# Designing a minibinder against phosphoglycolate phosphatase

An isoleucine sits in the middle of this site on bacterial phosphoglycolate phosphatase, a greasy side chain on a helix lined with charges. Facing it is a three-helix minibinder of 63 residues.

Target: MFMQDINTFLFDLDGTLVDSVPDLAKALNLMLSDYNLPTYEEAKVRHWVGNGARVLVERGLSGNTKINHAFNQVEVDIALDKFLFCYRTLETKSTVLYDGVAATLKTLKAHGCTLALVTNKPSEFIEPILTSFSLLPLFSITIGGDTLLEKKPSPLPLMHACEKLGVLPSECVMVGDSKNDILAAKAANIKSIGLTYGYNYGESIATYQPDWVFDSFSDILSLRA

Starting binder: MTREEIKELMKEMFKILNGGNASDASLEFMQRQLASNPSDEELIRIFKILLKKLFEKFKEEQQ

Folding the sequences together gives this model.
Amino acid sequence: MFMQDINTFLFDLDGTLVDSVPDLAKALNLMLSDYNLPTYEEAKVRHWVGNGARVLVERGLSGNTKINHAFNQVEVDIALDKFLFCYRTLETKSTVLYDGVAATLKTLKAHGCTLALVTNKPSEFIEPILTSFSLLPLFSITIGGDTLLEKKPSPLPLMHACEKLGVLPSECVMVGDSKNDILAAKAANIKSIGLTYGYNYGESIATYQPDWVFDSFSDILSLRA
Amino acid sequence: MTREEIKELMKEMFKILNGGNASDASLEFMQRQLASNPSDEELIRIFKILLKKLFEKFKEEQQ
Repeated sequence: MFMQDINTFLFDLDGTLVDSVPDLAKALNLMLSDYNLPTYEEAKVRHWVGNGARVLVERGLSGNTKINHAFNQVEVDIALDKFLFCYRTLETKSTVLYDGVAATLKTLKAHGCTLALVTNKPSEFIEPILTSFSLLPLFSITIGGDTLLEKKPSPLPLMHACEKLGVLPSECVMVGDSKNDILAAKAANIKSIGLTYGYNYGESIATYQPDWVFDSFSDILSLRA
Repeated sequence: MTREEIKELMKEMFKILNGGNASDASLEFMQRQLASNPSDEELIRIFKILLKKLFEKFKEEQQ
């Protein structure tokens, strides 16, 4: 009978659909500068993205991927608020779509596939970004890092998406660029695609053994060929 | 209440959250936030953060 029938694609946002690091780094450095702390080049900040805004702020306060700052939780909360304010005011104007993303998403929809967005990014930023690229109508559901009690690598957001869409995990694939995406998918019994061009903390995405590894976003169409 | 009175209250809330004694680095952090001439909206956001944390702290102590 059918060997595989993937009809639902769950996507990460940052590092998968959009390169948001220019704006994230600007916001982080504005916050750090306001605290008279060292700022960092975009290339370094790029390795810190993917675990949500709070983790990004803590890495910035630490100056490296390993969190070792001396700030307490209250101080981190205040720093996070400042970061989000700065990021909000930048209006993601330096955020760009990766090559082939728009055309590939439209092709998947034309093939009758269901698309969902599952990101650790705060939900308030999802619709403005997708709208700026005319992509919002393509997504049946969007889940942000603060939409549920848990975020990736917890399976909860992926399982929630499946439940709301009325689909089985076996009908879905999680498409992402970081270990958080692959680990969440494995925990939810959902197949995964790892993209090599995004942010995975300086490690190869293949290390986490996704079901497929692609160098280009458009390669995901091979699952529907 | 004046803005300066609100800022002083926020410093006291911050000290309580740090066990009654904040390190010199922690006090400088809070002082810098309040001295930057933040907007009323920013002060309200920080105040809400401090209140939420105080409530959580007292709730945990009521076990």

Every structure and outcome here is computed, and none has been checked by experiment. Each mutant is built on, and compared with, the baseline, the best design so far.

## Around target I78 and V74

The first mutant changes binder F to H at position 29. Its predicted consequence for complex formation is a large loss. F29, on helix 2, nestles among target Y35, F71, E75 and I78, and with histidine the model finds no convincing complex. The smaller, more polar ring probably suits this mostly hydrophobic hollow poorly.

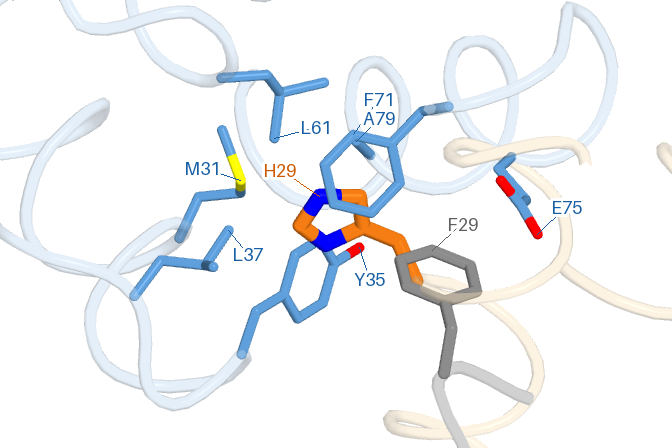
F to H at 29, overlaid on the earlier pose near target Y35, F71 and E75, with the old side chain gray, the new one orange and the target blue. Here and below, any dashes link polar atoms that lie close in one sampled model; a bond that most other predictions lack is treated as absent in the text.

Next come F to Y at 29, R to K at 32, Q to Y at 33 and E to R at 42. Predicted affinity falls sharply, and the docking becomes uncertain. Arginine would put a positive charge where E42 pairs with target K82, and the tyrosines could crowd Y35 and I78, but no single substitution can be blamed.

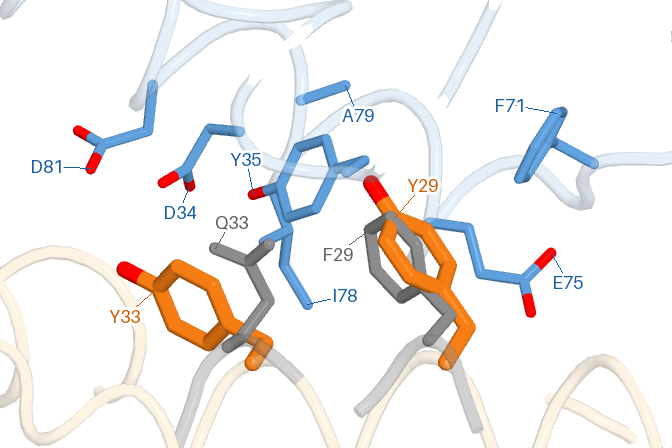
F to Y at 29 and Q to Y at 33, near target Y35, F71 and I78.

What about F to K at 14, F to L at 29, R to K at 32 and E to L at 42? Together they greatly reduce modelled binding, leaving no reliable placement. The mutant gives up the F14 ring beside target V74 and E75, the F29 ring and the salt bridge to K82, any of which might matter.

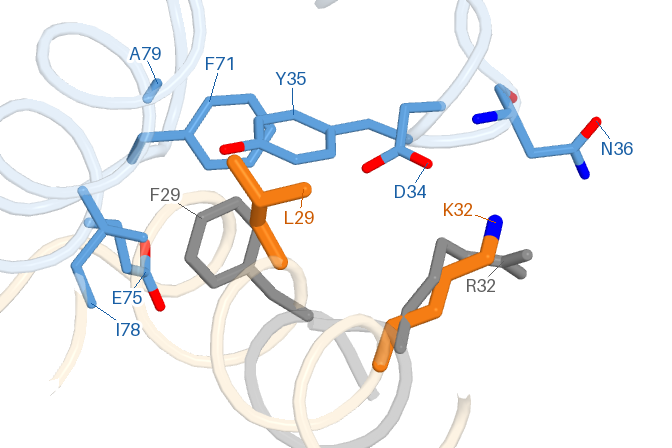
F to L at 29 and R to K at 32, overlaid on the earlier pose near target Y35, N36 and I78.

It would seem that L to R at position 17 leaves predicted affinity far lower. L17, on helix 1, rests against target V74, and with arginine no credible complex emerges. A charged group is plausibly a poor neighbor for that valine.

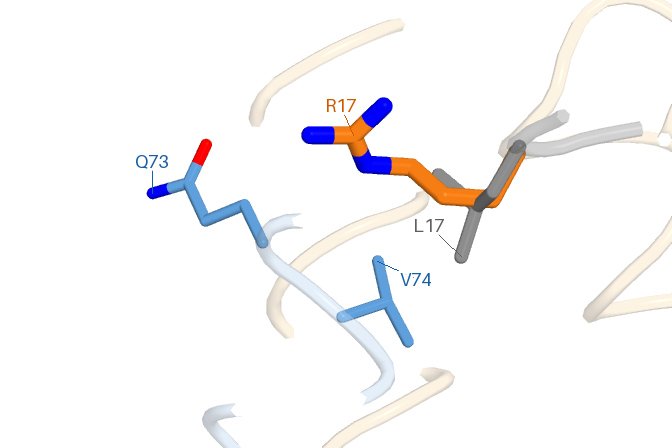
L to R at 17, beside target Q73 and V74.

For Q to L at position 33, the computed result is a gain. Both side chains lie against target Y35 and I78, but leucine offers them pure hydrocarbon in place of a polar amide, likely a better match. Although binder E42 now sits near the like-charged target D34, this mutant becomes the baseline.

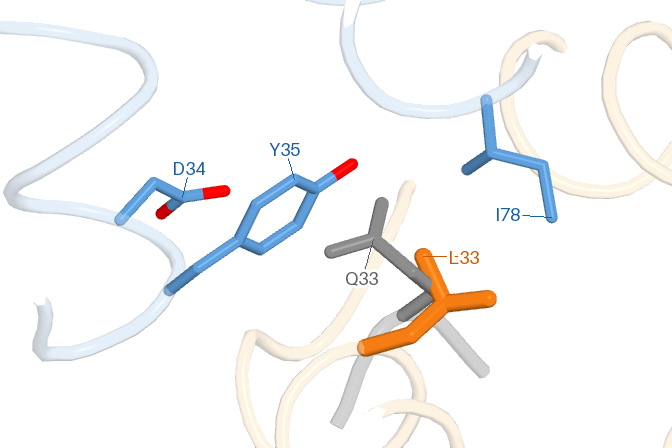
Q to L at 33, with target D34, Y35 and I78.

## The polar rim and beyond

With S to Q at position 26, expected affinity is maintained. Serine hydrogen-bonds to target E75, whereas glutamine only grazes it, so that bond appears dispensable. The baseline keeps serine.

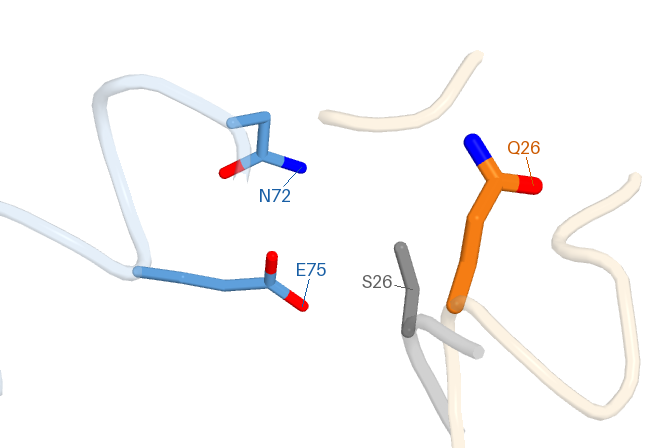
S to Q at 26, near target N72 and E75.

What R to N at position 32 does to predicted binding is improve it. In the current baseline, arginine hydrogen-bonds to the backbone of target Y35 and N36 and leans on Y35. Asparagine keeps only the Y35 interactions, so the contacts do not explain the gain. N32 is carried forward.

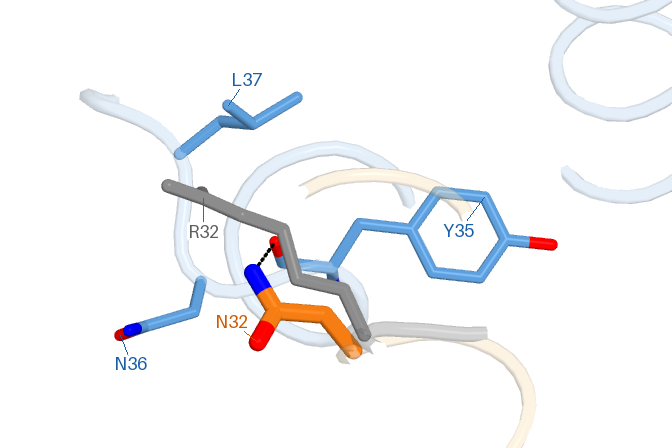
R to N at 32, beside target Y35, N36 and L37.

Changing N to Y at position 18 seems to leave computed affinity where it was. A hydrogen bond to target N72 gives way to one with E75, with the ring touching both, while binder F14 trades E75 for I78. The exchanges may simply balance, and the baseline stays.

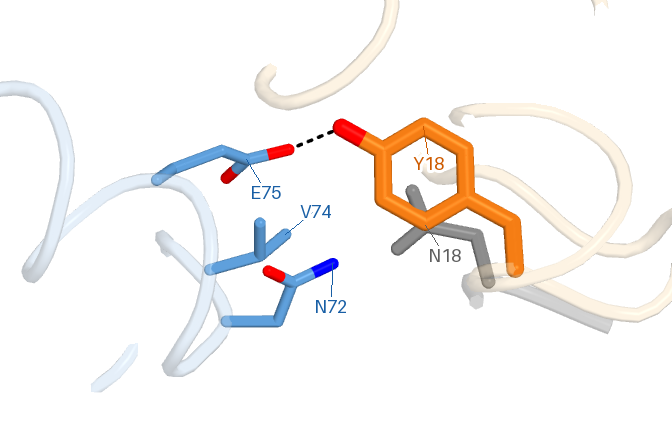
N to Y at 18, with target N72, V74 and E75.

For F to I at position 55, the model predicts no real difference. Neither residue makes lasting contact with the target from this spot on helix 3, and F55 remains.

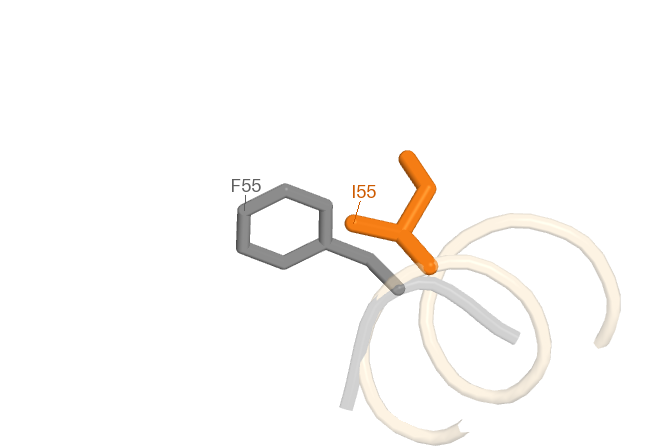
F to I at 55, with no target residue close enough to draw.

## Between target Y35 and D81

The next mutant combines A to L at 25, E to Y at 42, R to K at 45 and I to M at 49. Its predicted affinity drops steeply, with no dependable binding geometry. A25 lies at the edge of target A70 and F71, E42 pairs with K82, R45 pairs with D81, and I49 covers D77, I78 and D81. With so much disturbed, the cause is unresolved.

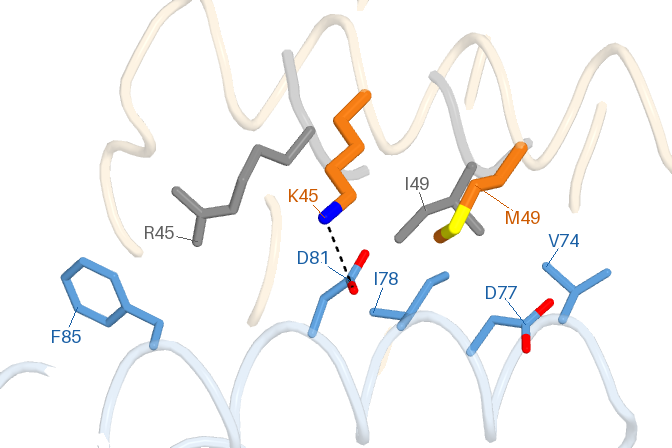
I to M at 49 and R to K at 45, facing target D77, I78, D81 and F85.

Substituting L to K at position 33 greatly weakens modelled binding. Lysine still touches target Y35 and gains a salt bridge to D34, but it loses I78 and approaches the positive K82. The new ion pair apparently cannot pay for the lost hydrophobic contact and the repulsion.

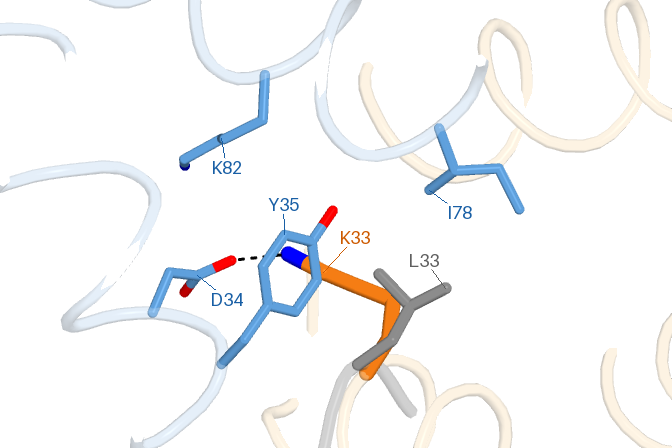
L to K at 33, among target D34, Y35, I78 and K82.

On its own, R to K at position 45 appears to leave predicted affinity much lower. The salt bridge to target D81 survives, but contact with F85 goes and the charge sits near target R88. Arginine's longer reach and flat guanidinium probably fit here in a way that charge alone cannot replace.

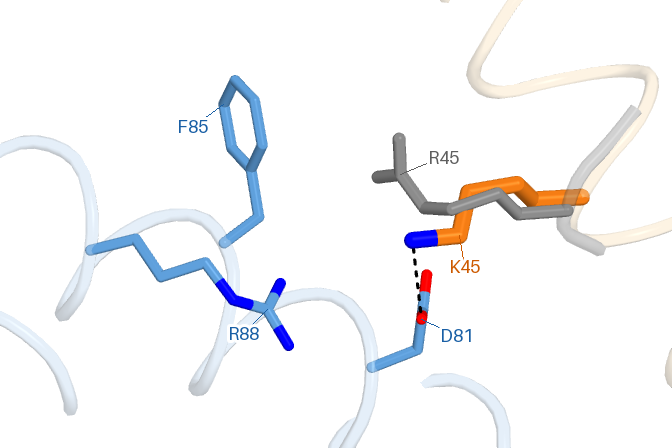
R to K at 45, with target D81, F85 and R88.

For L to S at position 33, the computed consequence is a large loss. Serine scarcely reaches target Y35 and I78, and a new hydrogen bond from binder N32 to target N36 does not compensate. Taken with glutamine and lysine, this suggests that the position rewards uncharged bulk spanning Y35 and I78.

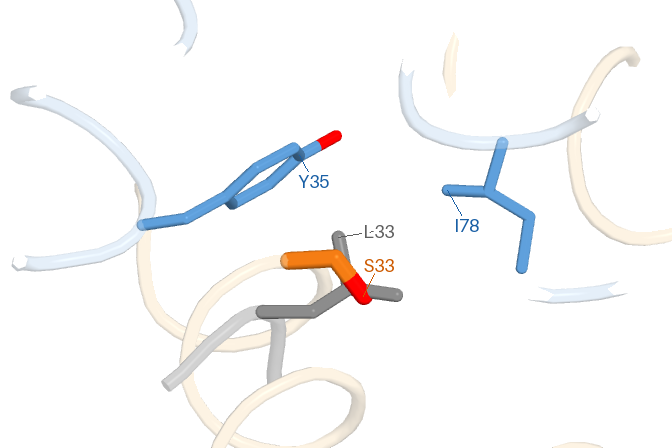
L to S at 33, opposite target Y35 and I78.

## Along target Q73 to D77, and away from the site

Now take N to Y at 18, S to Q at 26, L to K at 51 and K to Y at 53. Predicted affinity increases, and all four enter the baseline. Y18 and Q26 both hydrogen-bond to target E75, while K51 has no persistent target contact. K53 touched V74 and formed a salt bridge with D77. Y53 instead lies along Q73, V74 and D77, hydrogen-bonding to D77 and the Q73 backbone.

Binder K52 takes over the salt bridge, F14 shifts from E75 to I78, and L17 slips away from V74. The substitutions at 18 and 26 were each neutral on earlier baselines, which makes Y53 a tempting explanation, but no mutant isolates it.

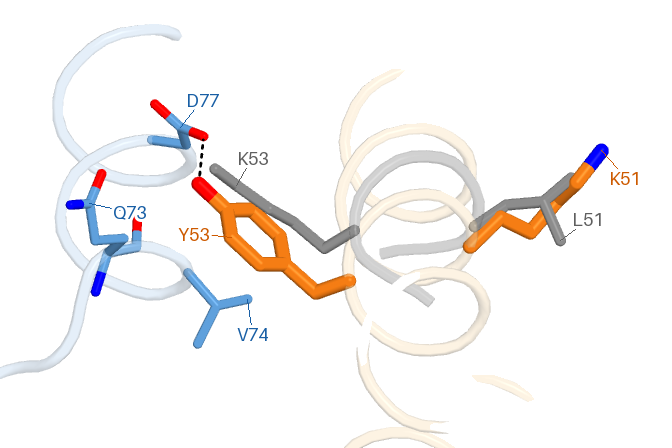
K to Y at 53 and L to K at 51, shown with target Q73, V74 and D77.

What M to L at position 10 does to expected binding is essentially nothing. Neither side chain engages the target consistently from this part of helix 1, and methionine stays.

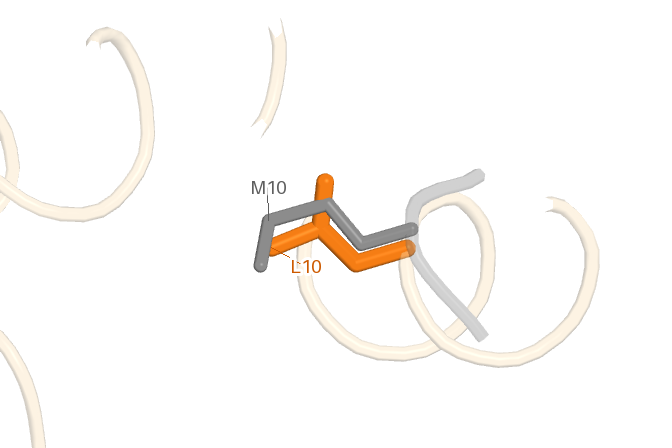
M to L at 10, with no target residue near enough to show.

Combining L to M at 17, A to V at 25, I to L at 49 and Y to Q at 53 appears to leave modelled affinity far lower. M17 makes fuller contact with target V74, and positions 25 and 49 keep their partners. Q53 holds V74 and the hydrogen bond to D77 but lets go of Q73. Binder K52 also loses its salt bridge, and E42 nears target D34. Weaker coverage around Q73 and D77 could be responsible, though the four effects cannot be separated.

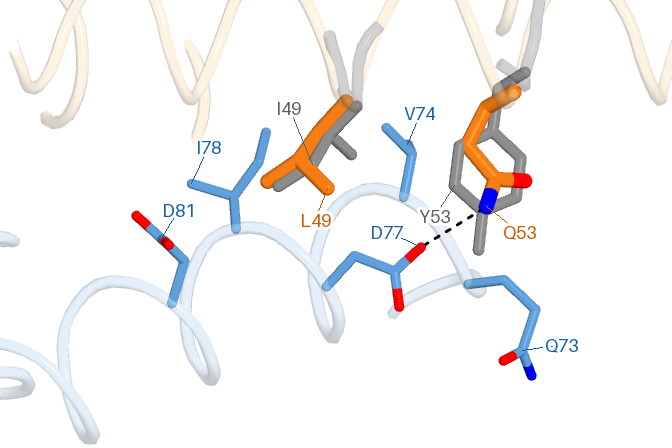
I to L at 49 and Y to Q at 53, along target Q73, V74, D77, I78 and D81.

## What this target wants

The best design carries Y18, Q26, N32, L33, K51 and Y53. It ranks far above the start, and its interface is predicted with confidence.

Final binder: MTREEIKELMKEMFKILYGGNASDAQLEFMQNLLASNPSDEELIRIFKILKKYLFEKFKEEQQ

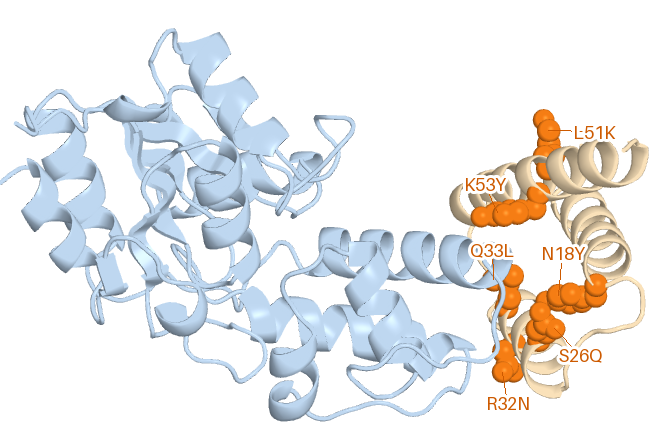
The final complex, with the target pale blue, the binder pale orange and side chains that differ from the start as orange spheres.

The predictions favor a hydrophobic center: phenylalanine at binder position 29 and leucine at 33 against target Y35 and I78, with F14, I46 and I49 also covering I78. Around it, they prefer asparagine to arginine at 32, by the Y35 backbone, and arginine to lysine at 45, opposite D81.

The best design also pairs E42 with target K82 and K52 with D77, and lays Y53 along Q73, V74 and D77, although none of these is tested alone. Positions 18 and 26, near E75, accept either polar residue tried, and 10 and 55 tolerate a hydrophobic swap.

The predictions argue against histidine at 29, arginine at 17, and lysine or serine at 33. At that last position, even a new salt bridge is a poor trade for hydrophobic contact with target I78.